Redesigning a nanobody against the protein component of ribonuclease P

The surface this nanobody covered ran from a short helix across a sheet of strands to a rim of lysines and arginines, with hydrophobic side chains in the middle and polar ones around the edge. It belonged to the protein component of ribonuclease P from Bacillota, part of the enzyme that trims precursor tRNAs.

Target sequence: MEKKGRITKNSEYQQVFQHGKSVASRGLVLIMLKNNANGNRTGFITSKKIGNAVIRNRVKRLLRETYKMYAADLATGYDLVFVARRPAAGFDFKQAAAEMRRVLQRGGLFTV

Starting nanobody (VHH): EVQLVESGGGLVQAGGSLRLSCVASGIGADLFFMAWYRQPPGNERDWVATIIDDKTYYADSVKGRFTVSRDNAKNTLYLQMNSLEPEDTATYYCWDLIKKIWGQGTLVTVSS

The two are predicted to dock like this:
């Protein structure tokens, strides 16, 4: 499945790390950078602190699915990198959705 | 309150090596999401590298010459700098991206 709307190149991640602004919650960090395009692009980072590969893939899936819940309500033109913190290993869907909403709010991304 | 203290700077000839340290102290100190920046004399701070747990990212100007590592037992972040060039002359800072805290900096001077 093609990864439309995703940050895929290392150079794109580097730009976000170099120039982006960050906000955080208990389970997530969001780094965001204006990209001058018509849409948002997302990247999801999990580390070995989250757990084994099965756990890391589950967390990435939860973050992608919960991001989709809010995507239509967000300002566009941003590269958005989400970094899972250790508490995210234990998230169920409801917890992941709440944490996603919190970082998006703290980032000032909601238009409504 | 978390504090960051850099050390290991000094005068080195071109082609030489230095290892910088950034020691984190205080309640809640950790080194999960950290960066190195540098400020050349008379210029703005430039991004050097970012570390997220076990993942590292480098500016193109330092790739292959600089390595970030961490010793969690000592709460210390390292920047190993090899093949130093006069253009690497700067005050080097560590930055905690989550807590938004800078260290005080350590001066590196690379002579021809």
């Amino acid at each position: 499945m093609e990864k439309k709307g995703r940050i895929t190149k290392n150079s794109e991640y580097q730009q976000v790390f170099q120039h982006g602004k960050s906000v955080a919650s208990r389970g997530l960090v969001l780094i965001m950078l204006k990209n001058n395009a018509n849409g948002n692009r997302t990247g999801f980072i999990t580390s070995k602190k989250i757990g084994n590969a099965v756990i890391r893939n589950r967390v990435k899936r939860l973050l992608r699915e919960t991001y989709k819940m809010y995507a239509a309500d967000l300002a566009t033109g941003y590269d958005l990198v989400f970094v899972a913190r250790r508490p995210a290993a234990g998230f169920d869907f409801k917890q992941a959705a709440a944490e996603m909403r919190r970082v998006l709010q703290r980032g000032g991304l909601f238009t409504v | 309150e978390v504090q960051l203290v850099e050390s290991g700077g000094g005068l080195v000839q071109a082609g030489g090596s230095l290892r910088l340290s950034c020691v984190a102290s205080g309640i809640g100190a950790d080194l999960f999401f950290m960066a190195w920046y540098r400020q050349p004399p008379g210029n703005e701070r430039d991004w050097v590298a970012t570390i997220i747990d076990d993942k590292t990212y480098y500016a193109d100007s330092v790739k292959g010459r600089f390595t970030v590592s961490r010793d969690n037992a000592k709460n210390t972040l390292y920047l190993q700098m090899n093949s130093l060039e006069p253009e690497d002359t700067a005050t080097y800072y560590c930055w905690d991206l989550i807590k938004k805290i800078w260290g005080q900096g350590t001066l590196v001077t690379v002579s021809s």

The structures were computed rather than measured, as was every verdict on whether binding rose, fell or stayed put. Residues are numbered sequentially along each chain, not by an antibody scheme. Each variant added a substitution to the current lead, initially the starting nanobody, and was compared with that lead.

1. K100H replaced a CDR3 lysine that hydrogen-bonded to the backbone of the target's S22. The variant was predicted to bind about as well, and the lead stayed as it was. Histidine kept the backbone bond and also bonded to the S22 side chain. Either polar residue apparently sufficed beside this strand.

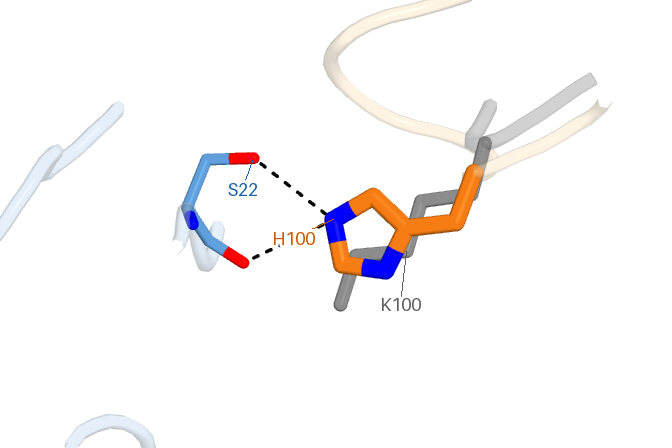
K100H beside the target's S22, with the old side chain in gray, the new one in orange and the target in blue. Throughout, dashed lines are the polar contacts of just the one model drawn; the description keeps to bonds found in a majority of the models.

2. D53H changed a CDR2 aspartate that lay against the target's S47 and K49, hydrogen-bonding to the serine and to the lysine's backbone. With this substitution, the modelled grip was far looser than the current lead's. No reliable pose emerged. Histidine is bulkier and lacks the negative charge that probably suited this basic rim.

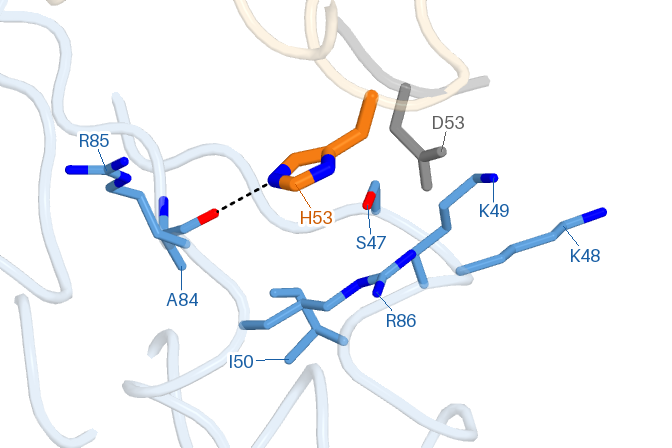
D53H among the target's S47, K48, K49, R85 and R86.

3. D53K put lysine in place of the same aspartate, next to the target's S47 and K49. The predicted hold loosened sharply, and again the binder could not be placed with confidence. A positive side chain would likely be repelled by the nearby lysines and arginines. Taken with histidine, this suggested a need for something small and acidic, so D53 stayed.

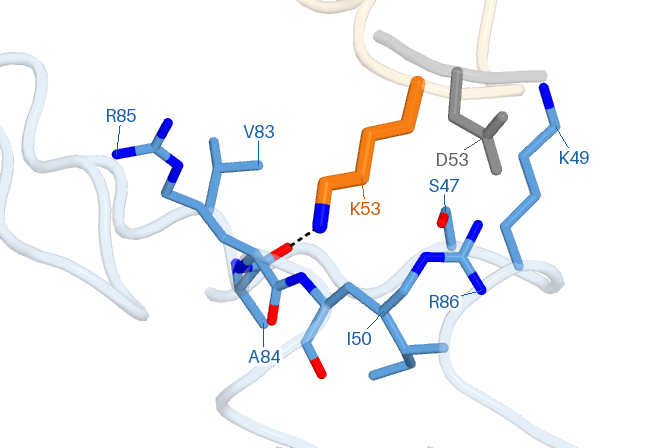
D53K with the target's S47, K49, R85 and R86 nearby.

4. I98F exchanged a CDR3 isoleucine that rested on the target's V29. Predicted affinity stood below that of the current lead, and the substitution was dropped. The pose was too uncertain to give contacts, but a rigid aromatic ring may have needed more room than the face of the sheet offered.

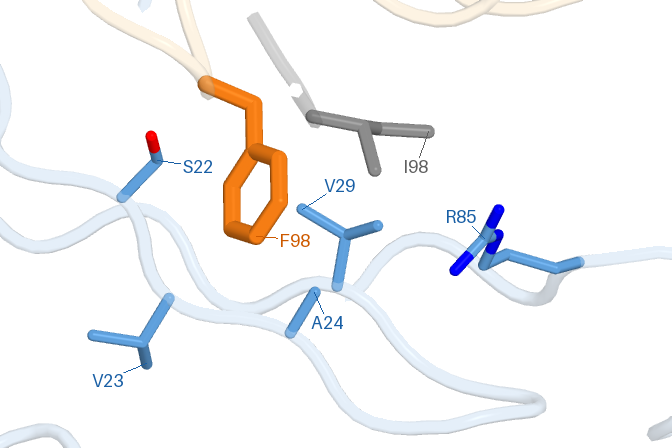
I98F near the target's S22, A24, V29 and R85.

5. L97I altered a CDR3 leucine whose backbone hydrogen-bonded to the target's S22. Carrying it, the binder was expected to attach with roughly equal firmness, leaving the lead unchanged. Isoleucine leaned on the target's F17 instead. The binder's T50 gained a hydrogen bond to Q14 and its D53 a salt bridge to K49, while its K55 left I45 and its Y58 lost a backbone bond to Q14. These gains and losses seemed to cancel.

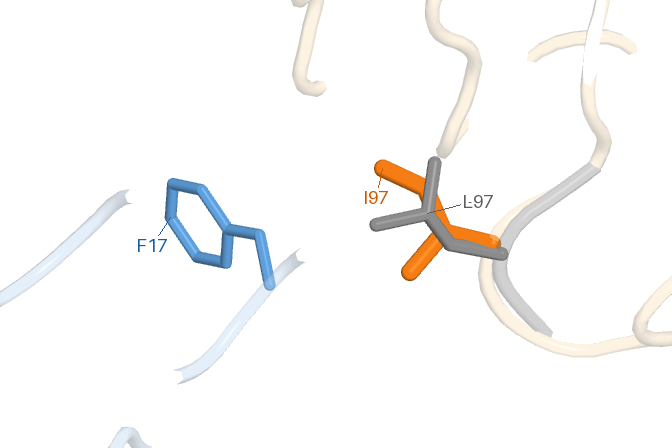
L97I and the target's F17, with the old binder laid onto the new pose.

6. I52L moved the branch point of a CDR2 side chain that sat against the target's F17 and V83. Computed binding improved, and this variant became the current lead. Leucine kept the same partners, while the binder's D53 gained a salt bridge to R86, its D54 met S47 and its L97 reached I31. Leucine's shape may have seated the loop better on the hydrophobic patch, letting its acidic neighbors engage the rim.

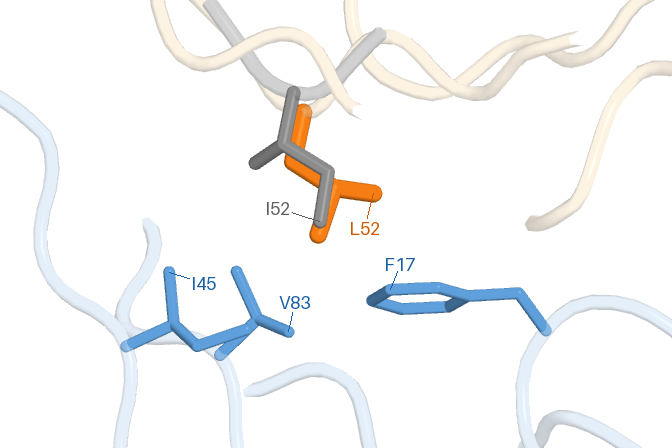
I52L facing the target's F17, I45 and V83.

7. L52F placed an aromatic ring where that leucine touched the target's F17 and V83. The variant was predicted to bind far worse and was set aside. It yielded no trustworthy pose. Since isoleucine and leucine both fitted, the likely limit was space: phenylalanine is hydrophobic too, but larger and flatter.

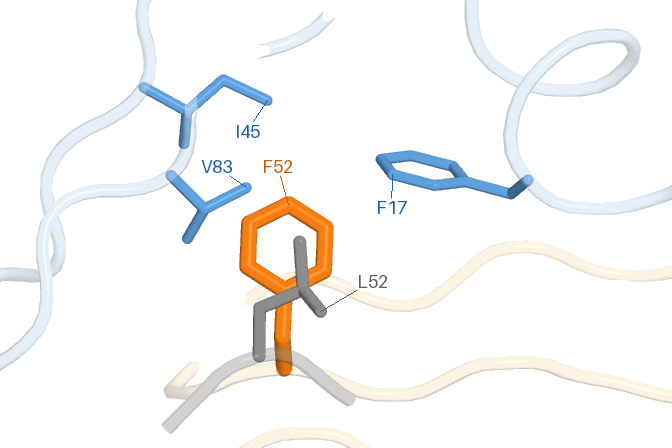
L52F alongside the target's F17, I45 and V83.

8. T50R replaced a CDR2 threonine that only grazed the target's F17. Once it was made, the expected grip was much looser than the current lead's, so threonine remained. The modelling did not settle on a pose. Light contact did not necessarily mean spare room, and a long, charged arginine probably fitted poorly beside the hydrophobic center.

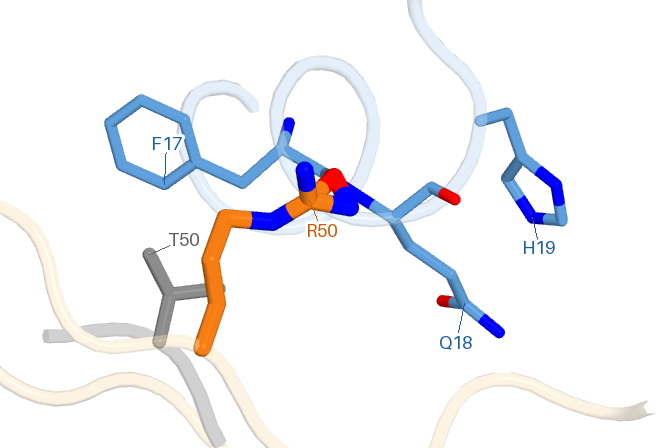
T50R near the target's F17, Q18 and H19.

9. F33Y added a hydroxyl to a CDR1 ring that lay across the target's V29, V83 and R85. The predicted hold tightened, and F33Y joined I52L in the current lead. Tyrosine stayed against V29 and R85, lost V83 in this model and showed no new hydrogen bond, so the contacts did not explain the gain. A ring with a polar tip may simply have suited the border between valines and arginine.

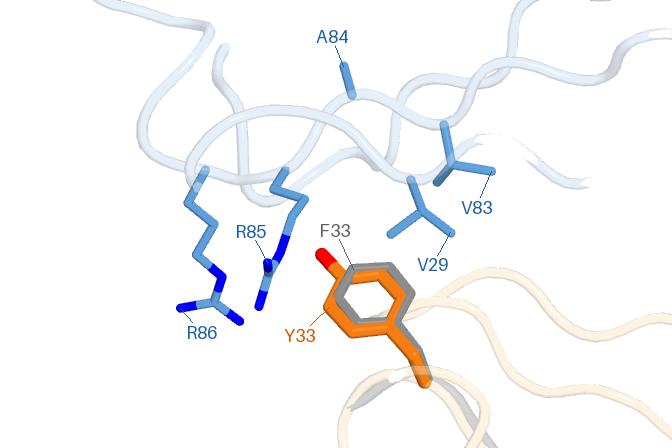
F33Y with the target's V29, V83, R85 and R86.

10. Y57N swapped a CDR2 tyrosine that rested against the target's F17 for a small amide. Modelled affinity stood far below that of the current lead, which kept its tyrosine. The binder adopted a different pose, with asparagine hydrogen-bonding to the target's Q14. The fit of the tyrosine ring against F17 had probably helped set the binder's orientation.

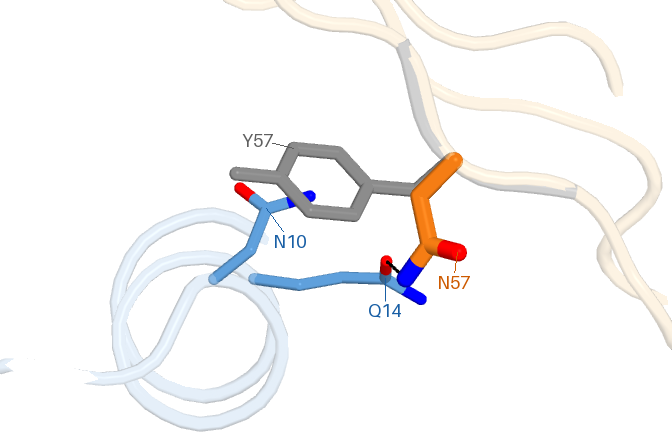
Y57N near the target's N10 and Q14, with the old binder laid onto the new pose.

11. D54Q lengthened and neutralized a CDR2 aspartate that touched the target's S47 and K49 and hydrogen-bonded to the backbone of K48. This binder was predicted to attach much less firmly and was not kept. Glutamine retained only the contact with K49. The binder's R70 no longer sat near the target's like-charged R86, but any relief evidently fell short of replacing a short, acidic side chain on the rim.

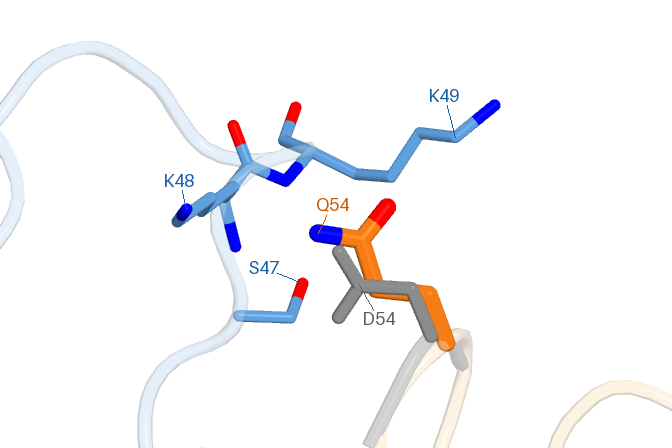
D54Q at the target's S47, K48 and K49.

12. I98V trimmed a carbon from the CDR3 isoleucine, which by then touched the target's A24 and V29. Predicted binding improved, making I52L+F33Y+I98V the current lead. Valine stayed on A24 and traded V29 for R85. Together with the phenylalanine result, this suggested that a compact side chain let CDR3 settle more comfortably against the sheet.

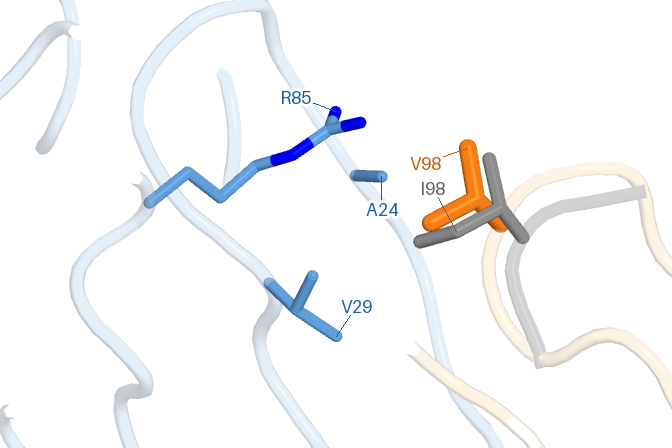
I98V beside the target's A24, V29 and R85.

13. Y58V removed the ring from a CDR2 residue whose backbone hydrogen-bonded to the target's Q14. The variant was computed to bind about as well, and the lead did not change. The backbone bond survived, as might be expected of a contact that needs no particular side chain. Nearby, the binder's D60 switched from Q14 to N10, its W47 made a backbone bond to Q18 and its T50 settled against F17.

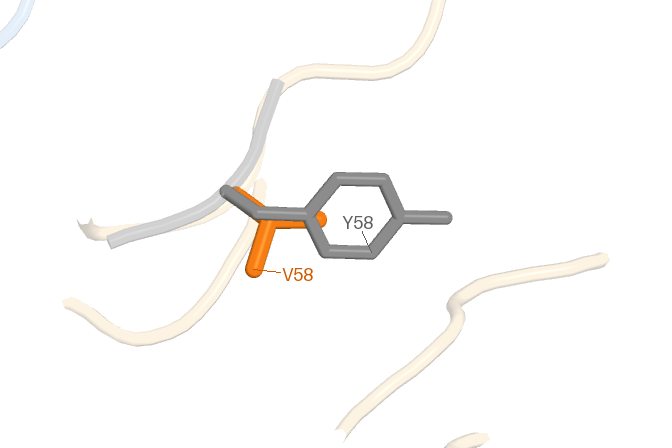
Y58V, with no target residue close enough to be drawn.

14. K99R exchanged one positive side chain for another at a CDR3 position with no lasting target contact. The predicted grip was about as tight as the current lead's, and lysine was retained. Arginine found no steady partner either. The binder's neighboring K100 lost its bond to the backbone of the target's S22, hinting that this bond contributed little.

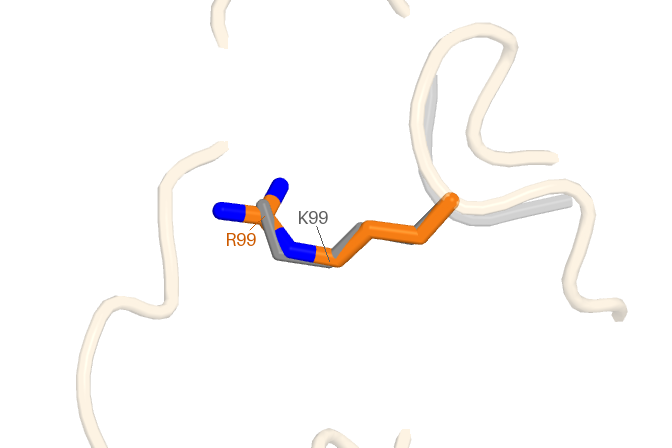
K99R, with no target residue near enough to appear.

15. Y58E introduced a negative charge at the CDR2 position that reached the target's Q14 through its backbone. The modelled hold was essentially unchanged, so the lead stood. The backbone bond persisted, and the binder's W47 and T50 gained the same contacts as with valine. Its K55 also met the target's T46, while its D60 let go of Q14. Acidity probably offered little where the side chain had no partner.

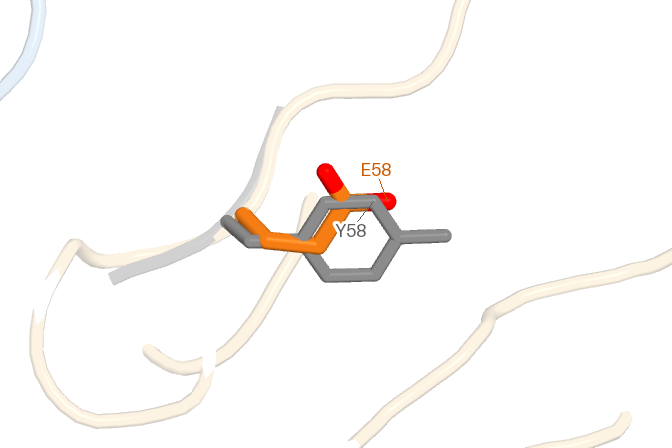
Y58E, which had no target residue within drawing range.

16. D54F put a hydrophobic ring in place of the aspartate that met the target's S47, K49 and K48 backbone. Expected affinity stood far below that of the current lead, and D54 stayed. Like glutamine, phenylalanine touched only K49. The binder's L97 and K100 also lost contacts with S22, although its W47 and T50 gained some with Q18 and F17. Both replacements were larger and uncharged, so size, charge or both could have been responsible.

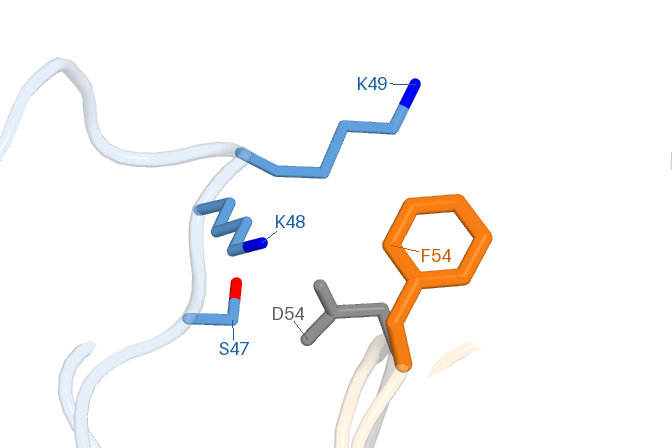
D54F next to the target's S47, K48 and K49.

17. Y57W enlarged the CDR2 ring that lay against the target's F17. The resulting binder was predicted to attach far less firmly and was not carried forward. Tryptophan kept F17 and reached I45, and the binder's T50 also met F17, but its D54 came away from K49. The larger ring may have nudged CDR2 off the rim. With asparagine faring poorly too, the site appeared to favor tyrosine's particular size and shape.

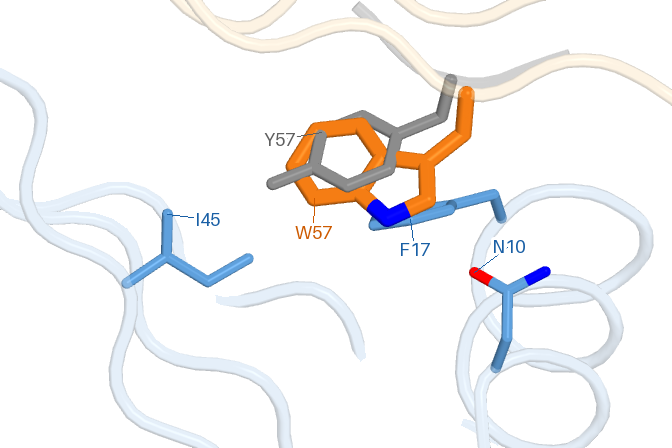
Y57W among the target's N10, F17 and I45.

The best design overall was I52L+F33Y+I98V. These conservative substitutions together gave far better predicted binding than the starting nanobody, with a confidently modelled interface.

Final nanobody: EVQLVESGGGLVQAGGSLRLSCVASGIGADLFYMAWYRQPPGNERDWVATILDDKTYYADSVKGRFTVSRDNAKNTLYLQMNSLEPEDTATYYCWDLVKKIWGQGTLVTVSS

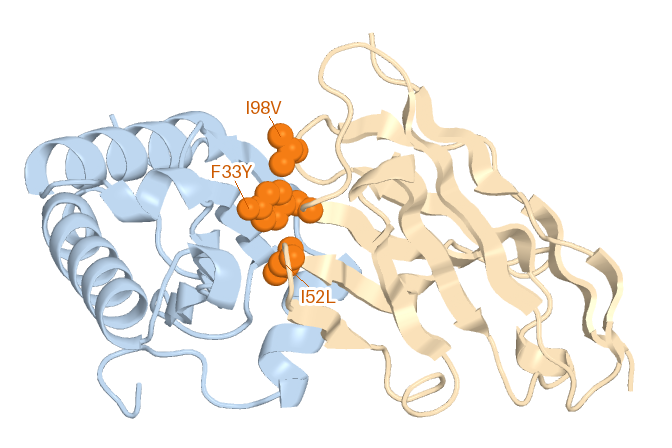
The whole final complex, with the target in pale blue, the binder in pale orange and the side chains that differ from the start as orange spheres.

The predictions favored close-fitting side chains over the target's hydrophobic center. In the final model, the binder's L52 covered F17 and V83, with its Y57 and framework W47 also against F17 and its Y37 bonded to that residue's backbone. Across the sheet, the binder's Y33 lay on V29, V83 and R85, its V98 on A24 and R85, and its L97 on S22 and I31. Leucine was preferred at binder position 52, tyrosine at 33 and 57, and valine at 98.

On the basic rim, the predictions favored short, acidic side chains. The binder's D53 hydrogen-bonded to the target's S47 and formed a salt bridge with R86, while its D54 bonded to the backbone of K48. Every replacement tried for either was strongly disfavored. Binder positions 58, 97, 99 and 100 were more forgiving of the substitutions tested.

The changes to avoid, on these predictions, were giving up either aspartate, putting phenylalanine at binder position 52 or 98, placing arginine at 50, and replacing Y57 with a small amide or a larger ring.